The target was the UPF0251 protein H6Q73_3281 from Bacillota, with this sequence: MGRPHKERRIEQLPTITNFKPAGIPMRNLDEIVLALEEMEAMRLADIEQLDQGAAAEKMSISRPTFHRLINKAHQKVATALWQGKALTIEGGSYRIDHPHKNEMRHFVCRECDNEWEVPHGNGQSGRDMQCPKCKSDEVMRQRL

The starting minibinder had this sequence: QDYAYNKPFEVPPGNEGMRKIVLTVLRKIYRKQIKEGKDEEETLARLRRFAKSFGITFEEIVSQ

Here is the predicted structure of the unmutated complex.
């Protein structure tokens, strides 16, 4: 029996979600996708330099789970560097702690169900926003 | 082969967080290559190209 699943806590969301080789348009690059929890693990381990036990506690996951997560994240970064691929930060299993620290605002288009994120403080008003895919004004901010 | 192979990564100024992540990864690559008997000079030359994009020195990679 595995450990009970918990949503991974993410204290901060990244403000830059794409990294790529210079001078080549994104349309000409293969992508490696980093999950938000993979990025958070690297933030805690590599940037904050917490030991893995402390980092796992902050993410509400076990130490072995954190160890797998950080190793997977580092392998993805290494692959992107070695193979010249773009890194894109998307998706993953997580919960954002209460509304709180809405460093990314989440939106959904009610017409086409497209979803996107805008950094808090860098964004436009949600009420004036249009869907970037279908240009509908039927845009709703998702809480969470 | 993809042209992207030989290009440095774009790094926004002041992104020290990404620099620290990349340094950790480059150290892991270096150690693994050397442990597996790969040519050290070639390994360092390849890593130096990536490191330059992030302002990482060769000394930082090898001196954990």
């Amino acid at each position: 029996m595995g450990r009970p699943h918990k949503e991974r806590r993410i204290e901060q969301l990244p403000t830059i979600t794409n990294f790529k080789p210079a001078g080549i348009p994104m349309r000409n690059l293969d992508e490696i996708v980093l999950a938000l929890e993979e990025m958070e693990a690297m933030r805690l381990a590599d940037i904050e330099q917490l030991d893995q036990g402390a980092a796992a506690e902050k993410m509400s996951i076990s130490r072995p789970t954190f160890h797998r997560l950080i190793n997977k994240a580092h392998q993805k970064v290494a692959t992107a560097l070695w193979q010249g691929k773009a890194l894109t930060i998307e998706g993953g299993s997580y919960r954002i702690d209460h509304p709180h620290k809405n460093e990314m605002r989440h939106f959904v288009c009610r017409e086409c169900d497209n979803e996107w994120e805008v950094p808090h403080g860098n964004g436009q008003s949600g009420r004036d926003m249009q869907c970037p895919k279908c240009k509908s004004d039927e845009v709703m901010r998702q809480r969470l | 082969q993809d042209y992207a192979y030989n290009k440095p990564f774009e790094v926004p100024p002041g992104n020290e967080g990404m620099r620290k992540i990349v340094l950790t990864v480059l150290r892991k690559i270096y150690r693994k290559q050397i442990k597996e008997g790969k040519d050290e000079e070639e390994t360092l030359a390849r890593l130096r190209r990536f490191a330059k994009s992030f302002g990482i020195t060769f000394e930082e990679i090898v001196s954990q």

Every structure and every effect on binding here was predicted by computation, and none was measured.

We began with the binder's loop, and the mutation Lys7 to Phe. The lysine only grazed target Pro21 and Ala22. Against the incumbent, our starting design, the variant was predicted to bind about the same, so it was not kept. The pose shifted and the ring found no lasting partner, which suggested that this side chain contributed little.

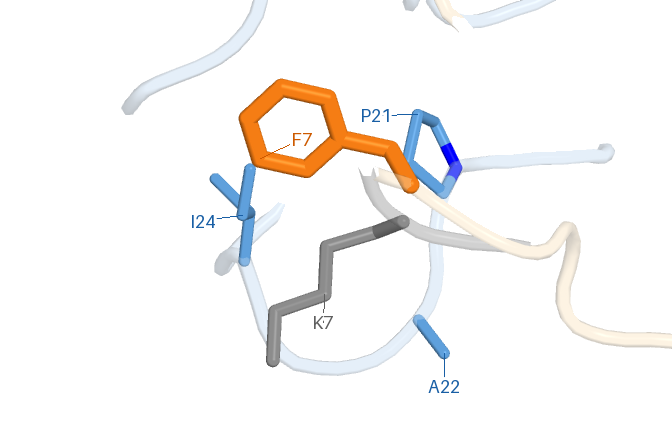
Lys7 to Phe near target Pro21, Ala22 and Ile24, with the old side chain gray, the new one orange and target residues blue. Only one of the repeated predictions is pictured each time, with dashes for its possible hydrogen bonds; a bond that most other predictions lack is treated as absent in the text.

Round two changed loop residue Glu10 to Met. The glutamate made a salt bridge and a backbone hydrogen bond with target Lys20, and rested against Ala22. For predicted binding, the mutation was neutral, and the incumbent stayed. Methionine kept the backbone bond and the packing, so the salt bridge seemed dispensable.

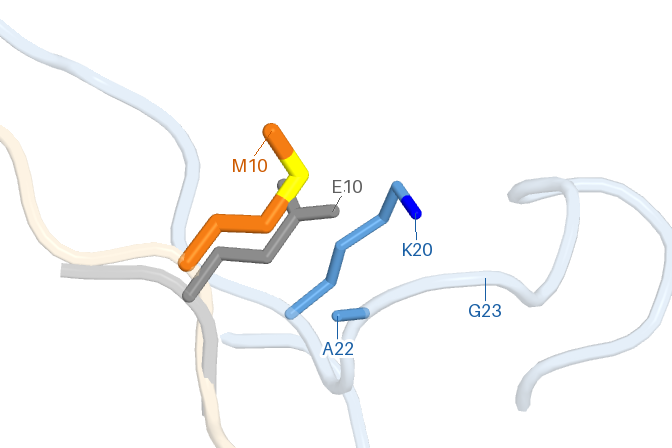
Glu10 to Met beside target Lys20, Ala22 and Gly23.

Round three paired Glu10 to Phe, beside target Lys20, with Lys28 to Asp in the binder's second helix. That lysine hydrogen-bonded to target Asn71 and His74 and lay against the histidine. The binder bearing both was expected to hold less tightly than the incumbent. No reliable pose emerged, and neither mutation could be blamed alone.

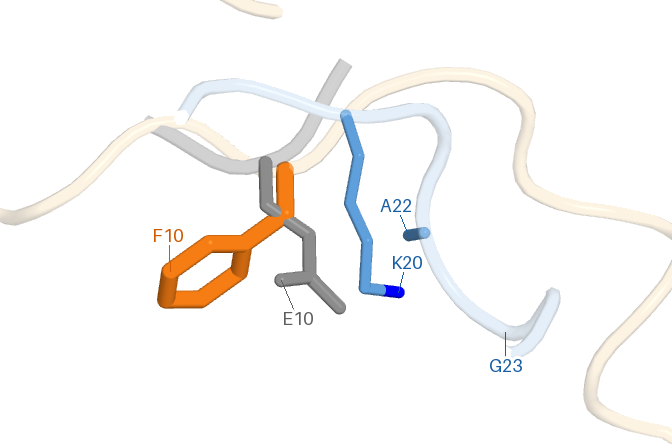
Glu10 to Phe with target Lys20, Ala22 and Gly23.

Next came Pro8 to Leu, where the binder's loop made a backbone hydrogen bond with target Ala22. Variant and incumbent were modelled as binding about equally, and proline stayed. Leucine only brushed target Lys20, Pro21 and Ala22, while binder Phe9 lost touch with Pro21. The contacts did not explain why this cost so little.

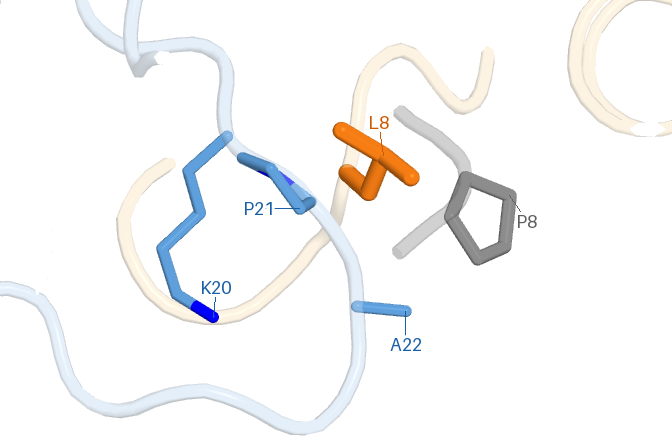
Pro8 to Leu near target Lys20, Pro21 and Ala22, with the old binder laid onto the new pose.

Round five changed Thr43 to Tyr in the third helix, where threonine had no stable contact with the target. For predicted binding, this was strongly beneficial, and the variant became the incumbent. Tyrosine settled against target Trp82, as did binder Leu47. The larger ring probably reached a tryptophan surface that threonine could not cover.

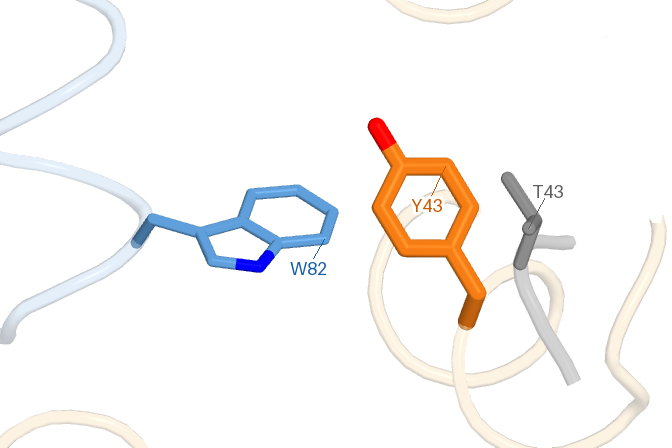
Thr43 to Tyr beside target Trp82.

Round six combined Phe9 to Trp in the loop with Gln33 to Ile in the second helix. Phe9 nestled among target Phe19, Lys20, Pro21, Ala80 and Leu81, while Gln33 had no regular partner. This binder was predicted to engage more tightly than the incumbent, and replaced it. Tryptophan kept the same neighbours, Ile33 skimmed target Trp82, and binder Leu47 lost that contact. Added nonpolar surface may have helped, at either position.

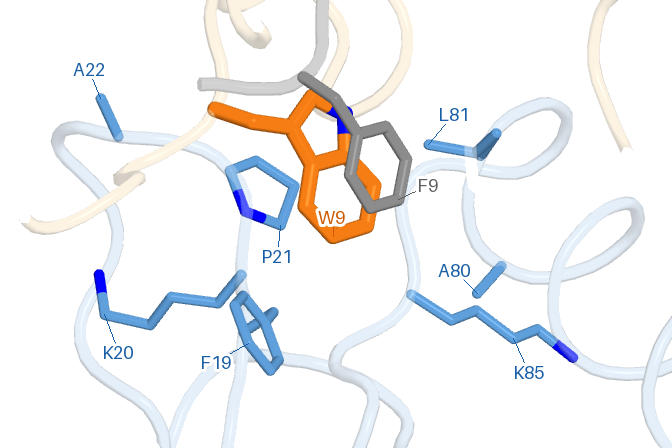
Phe9 to Trp among target Phe19, Lys20, Pro21, Ala80 and Leu81.

Round seven took Lys28 to Glu, replacing a hydrogen-bond partner of target His74. Against the incumbent, the variant was computed to bind more weakly. Glutamate hardly reached the histidine, so the lost bond or the negative charge may have been responsible.

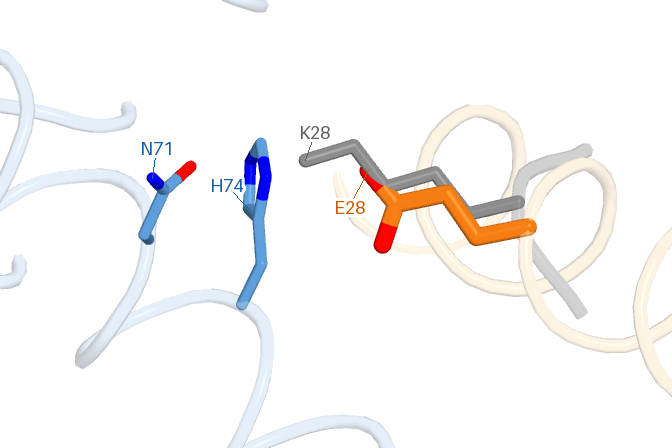
Lys28 to Glu near target Asn71 and His74.

Round eight changed the same Lys28 to Thr, again opposite target His74. For predicted binding, this was severely detrimental, and no dependable pose remained. A short, beta-branched side chain may have been unable to lie along the histidine, and may also have suited the helix poorly.

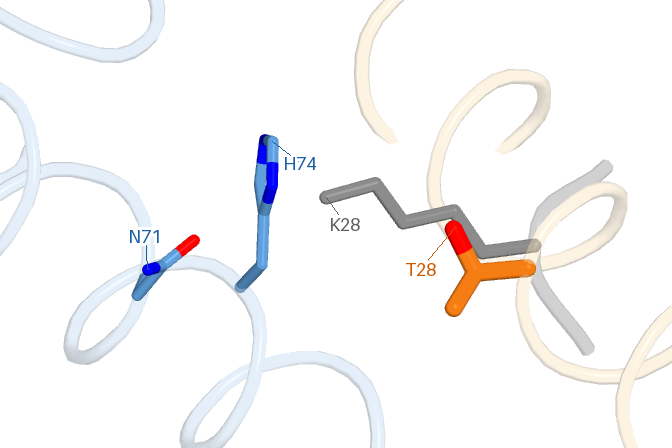
Lys28 to Thr near target Asn71 and His74.

Round nine brought Ala4 to Ile in the first helix, with Thr24 to Tyr and Lys28 to Tyr in the second. The old residues met target Gly84, Asp46 and His74, respectively. This binder was expected to engage far less tightly than the incumbent. Its placement was uncertain. Crowding by bulkier side chains was plausible, but could not be pinned on any one.

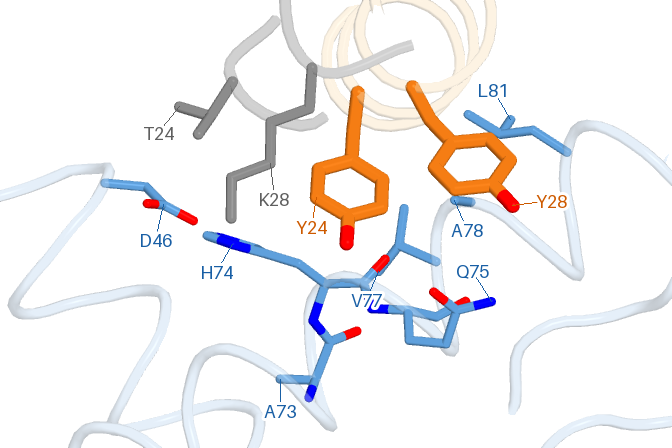
Thr24 to Tyr and Lys28 to Tyr near target Asp46, His74 and Val77, with the variant laid onto the earlier pose.

Round ten made Ile21 to His, Thr24 to Asn and Ile29 to Leu, all in the second helix. Ile21 touched target Met39, Met42, Asp46 and Ile47, Thr24 touched target Asp46, and Ile29 touched target Ala78 and Trp82. Compared with the incumbent, predicted binding was far weaker. There was no trustworthy pose to inspect. Putting polar histidine into a largely greasy patch was one possible cause.

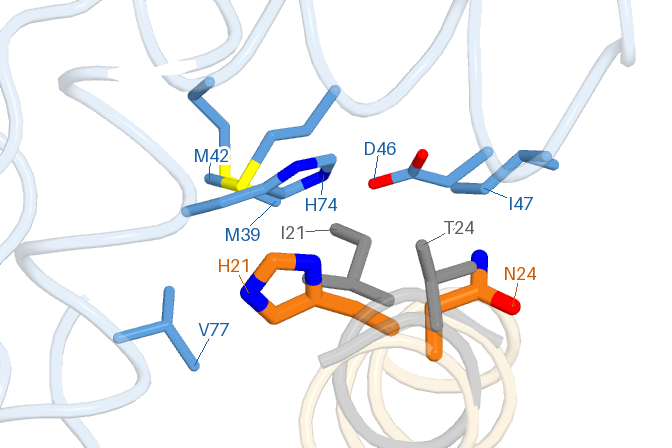
Ile21 to His and Thr24 to Asn near target Met39, Met42, Asp46 and Ile47, with the variant laid onto the earlier pose.

Then came Phe54 to Trp, where the third helix leaned on target Leu81. For modelled binding, the mutation was neutral, and it was not kept. Tryptophan lay against target Phe19 instead, apparently trading one hydrophobic contact for a comparable one.

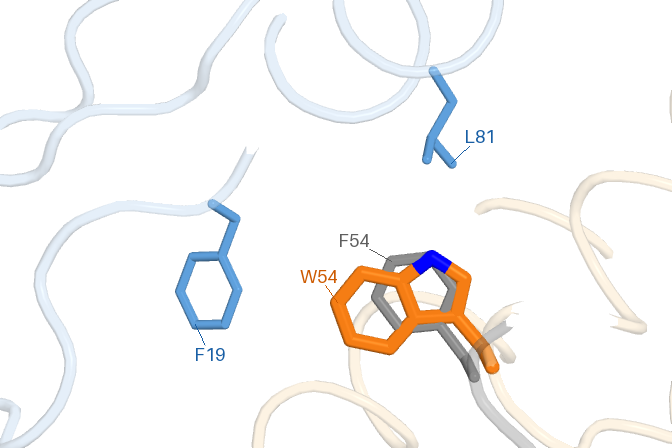
Phe54 to Trp beside target Phe19 and Leu81.

Round twelve changed Ile29 to Lys, where isoleucine covered target Ala78 and Trp82. The binder bearing lysine was predicted to hold far less tightly than the incumbent. It still reached Trp82 but lost Ala78, and binder Asn15 came away from target Phe19. This nonpolar surface probably offered nothing to compensate a partly buried charge.

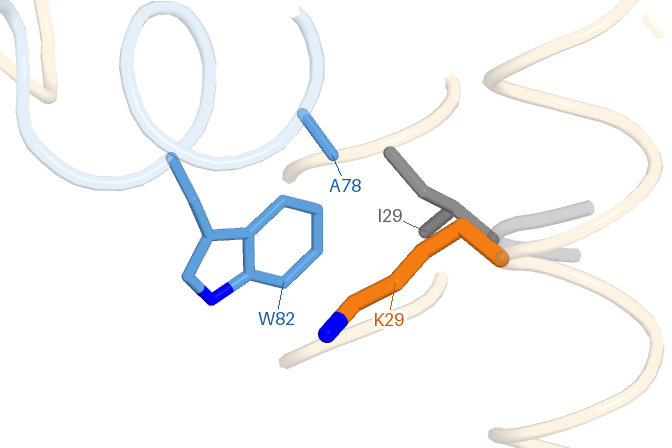
Ile29 to Lys beside target Ala78 and Trp82.

Round thirteen took Phe50 to Met in the third helix, where the ring rested on target Leu81 and Trp82. Against the incumbent, the variant was computed to bind more tightly, and it took over. Methionine kept both partners, and binder Val22 now reached Leu81. A less bulky side chain may have let the neighbouring helix settle closer.

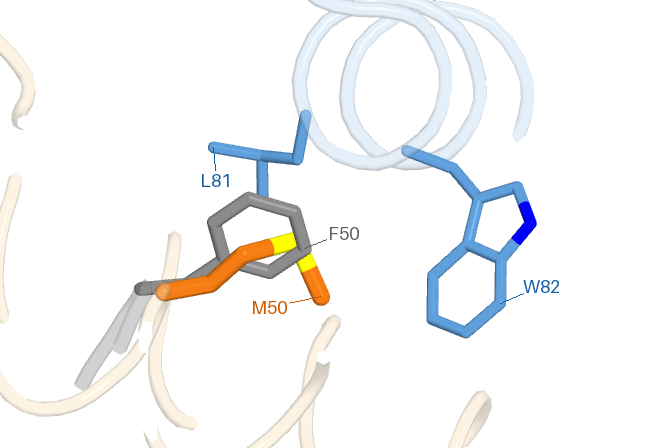
Phe50 to Met beside target Leu81 and Trp82.

Round fourteen paired Tyr43 to Phe with Arg46 to Asp. Both old residues pressed on target Trp82 from the third helix, and the arginine also hydrogen-bonded to its backbone. For predicted binding, the pair was detrimental. Both replacements still touched Trp82, but the hydrogen bond vanished, and binder Asn15 and Val22 parted from target Phe19 and Leu81, respectively. Aspartate's inability to donate that bond was a likely factor, though it was not tested alone.

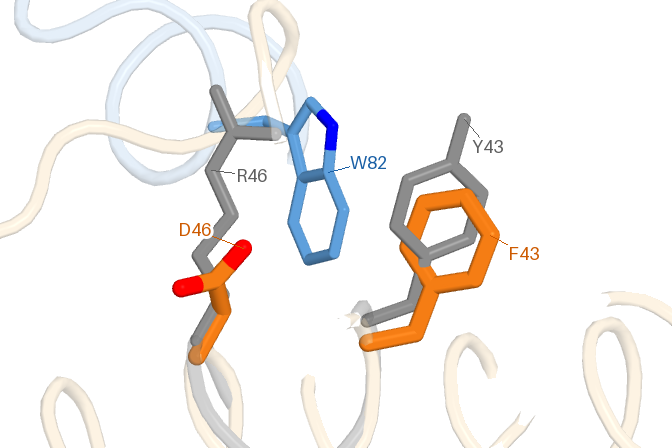
Arg46 to Asp and Tyr43 to Phe around target Trp82.

Round fifteen changed Tyr43 to His, at the same contact with target Trp82. This binder was expected to engage about as tightly as the incumbent, which stayed. Histidine kept the contact, although binder Val22 left target Leu81. A smaller aromatic ring seemed sufficient here.

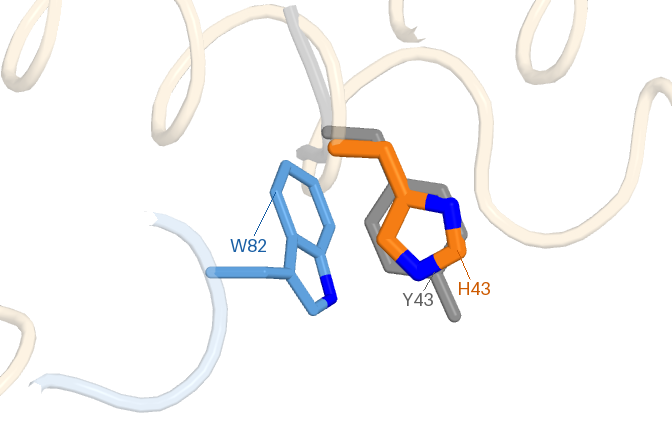
Tyr43 to His beside target Trp82.

Round sixteen combined Met18 to Thr, Ile21 to Asn and Ile33 to Phe along the second helix. Met18 lay on target Phe19, Ile21 sat in the patch around target Met42 and Ile47, and Ile33 grazed target Trp82. Beside the incumbent, the variant was predicted to bind far more weakly. It could not be placed reliably. Swapping hydrophobic contacts for small polar groups may have mattered, but the individual effects were unresolved.

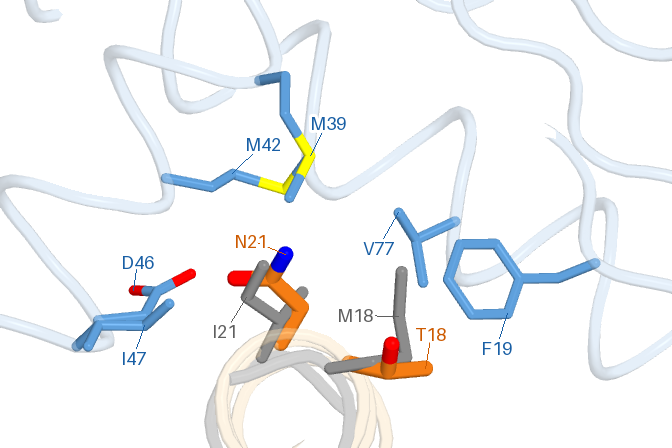
Ile21 to Asn and Met18 to Thr near target Phe19, Met42 and Ile47, with the variant laid onto the earlier pose.

Round seventeen made Trp9 to Phe, Lys28 to Leu and Met50 to Val. Trp9 sat among target Phe19, Lys20, Pro21, Ala80 and Leu81. Lys28 hydrogen-bonded to and leaned on target His74, and Met50 touched target Leu81 and Trp82. For predicted binding, the set was beneficial, and all three were carried forward.

Phe9 exchanged target Ala80 for Gly84, Leu28 lay against His74, and Val50 kept only Leu81. Binder Val25, Leu47 and Phe54 gained target Leu81, Trp82 and Phe19, respectively, while binder Asn15 lost Phe19 and Ile21 lost Asp46. The gain may have come from this broad repacking, with no single mutation earning the credit. In this combination, position 28 needed neither a charge nor a hydrogen bond.

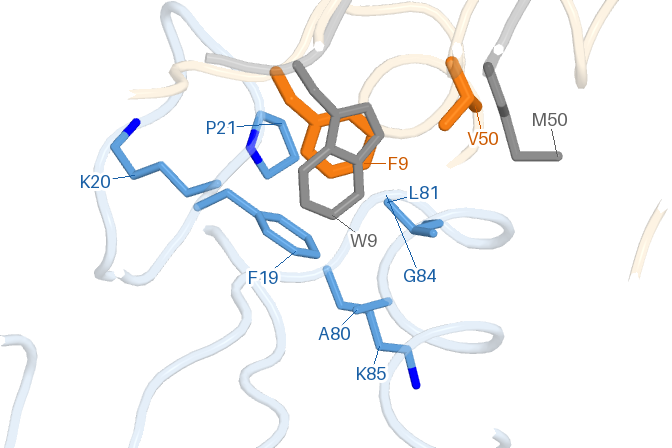
Trp9 to Phe and Met50 to Val near target Phe19, Pro21, Leu81 and Gly84.

Round eighteen paired Tyr3 to Leu in the first helix with Val25 to Leu in the second. Tyr3 had no lasting contact, whereas Val25 fitted against target His74, Val77, Ala78 and Leu81. This binder was modelled as engaging far less tightly than the incumbent. Leu3 remained unengaged, and Leu25 kept only His74 and Val77. Binder Leu28, Ile29 and Phe54 lost contacts, although Pro12 and Asn15 gained some. The longer side chain at 25 may have wedged the helix away, though it was not tested separately.

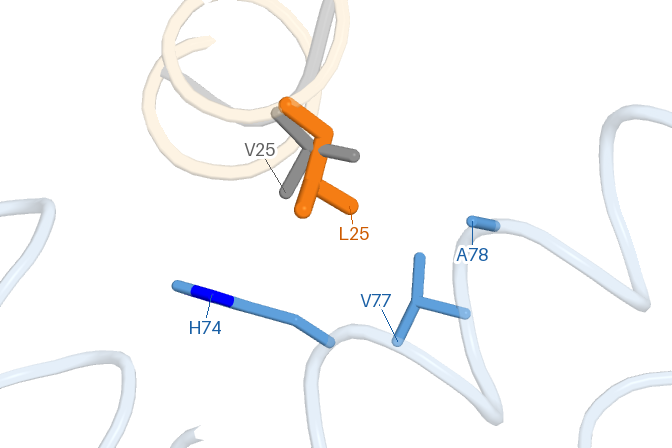
Val25 to Leu near target His74, Val77 and Ala78, with the old binder laid onto the new pose.

Round nineteen combined Glu10 to Trp with Gly17 to Tyr. Glu10 engaged target Lys20, Ala22 and Gly23, while Gly17, in the second helix, made a backbone hydrogen bond with target Thr15. For predicted binding, the pair was neutral, and the incumbent stayed. Tryptophan kept the packing and the backbone bond to Lys20, but lost the salt bridge and the bond to Gly23. Tyrosine gave up Thr15 for target Met39 and Ile47, and binder Met18 and Ile21 gained contacts. Gains and losses perhaps cancelled.

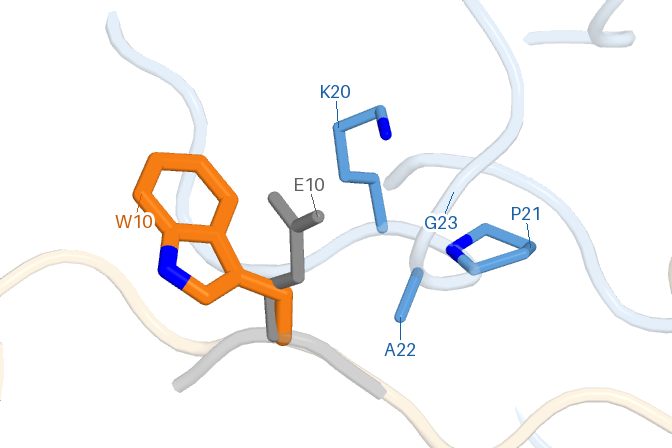
Glu10 to Trp beside target Lys20, Pro21, Ala22 and Gly23.

The best design overall came from round seventeen and was predicted to bind far better than the start. It carried Lys28 to Leu, Gln33 to Ile, Thr43 to Tyr and Phe50 to Val, giving this sequence: QDYAYNKPFEVPPGNEGMRKIVLTVLRLIYRKIIKEGKDEEEYLARLRRVAKSFGITFEEIVSQ

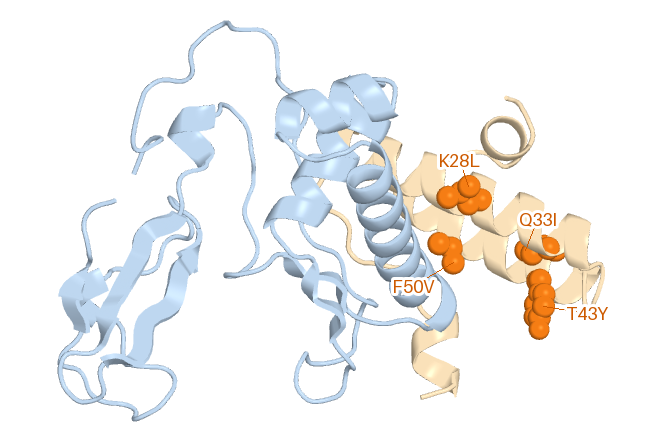
The whole final complex, with the target pale blue, the binder pale orange and side chains that differ from the start as orange spheres.

So what did this target want? The predictions favored hydrophobic cover over its Leu81 and Trp82, supplied by an aromatic ring at binder position 43 and a nonpolar side chain smaller than phenylalanine at 50, with Arg46 bonding to the target backbone. Along the second helix, they favored keeping Met18, Ile21, a compact Val25 and a nonpolar Ile29, with leucine or lysine at 28 against target His74. In the binder's loop, they favored an aromatic residue at 9 and backbone pairing at 10, where the side chain mattered less.

They disfavored a charge at 29 and an acidic residue or threonine at 28. On the less certain evidence of combined mutations, they also argued against polar residues at 18 and 21, extra bulk at 24 and 25, and aspartate at 46.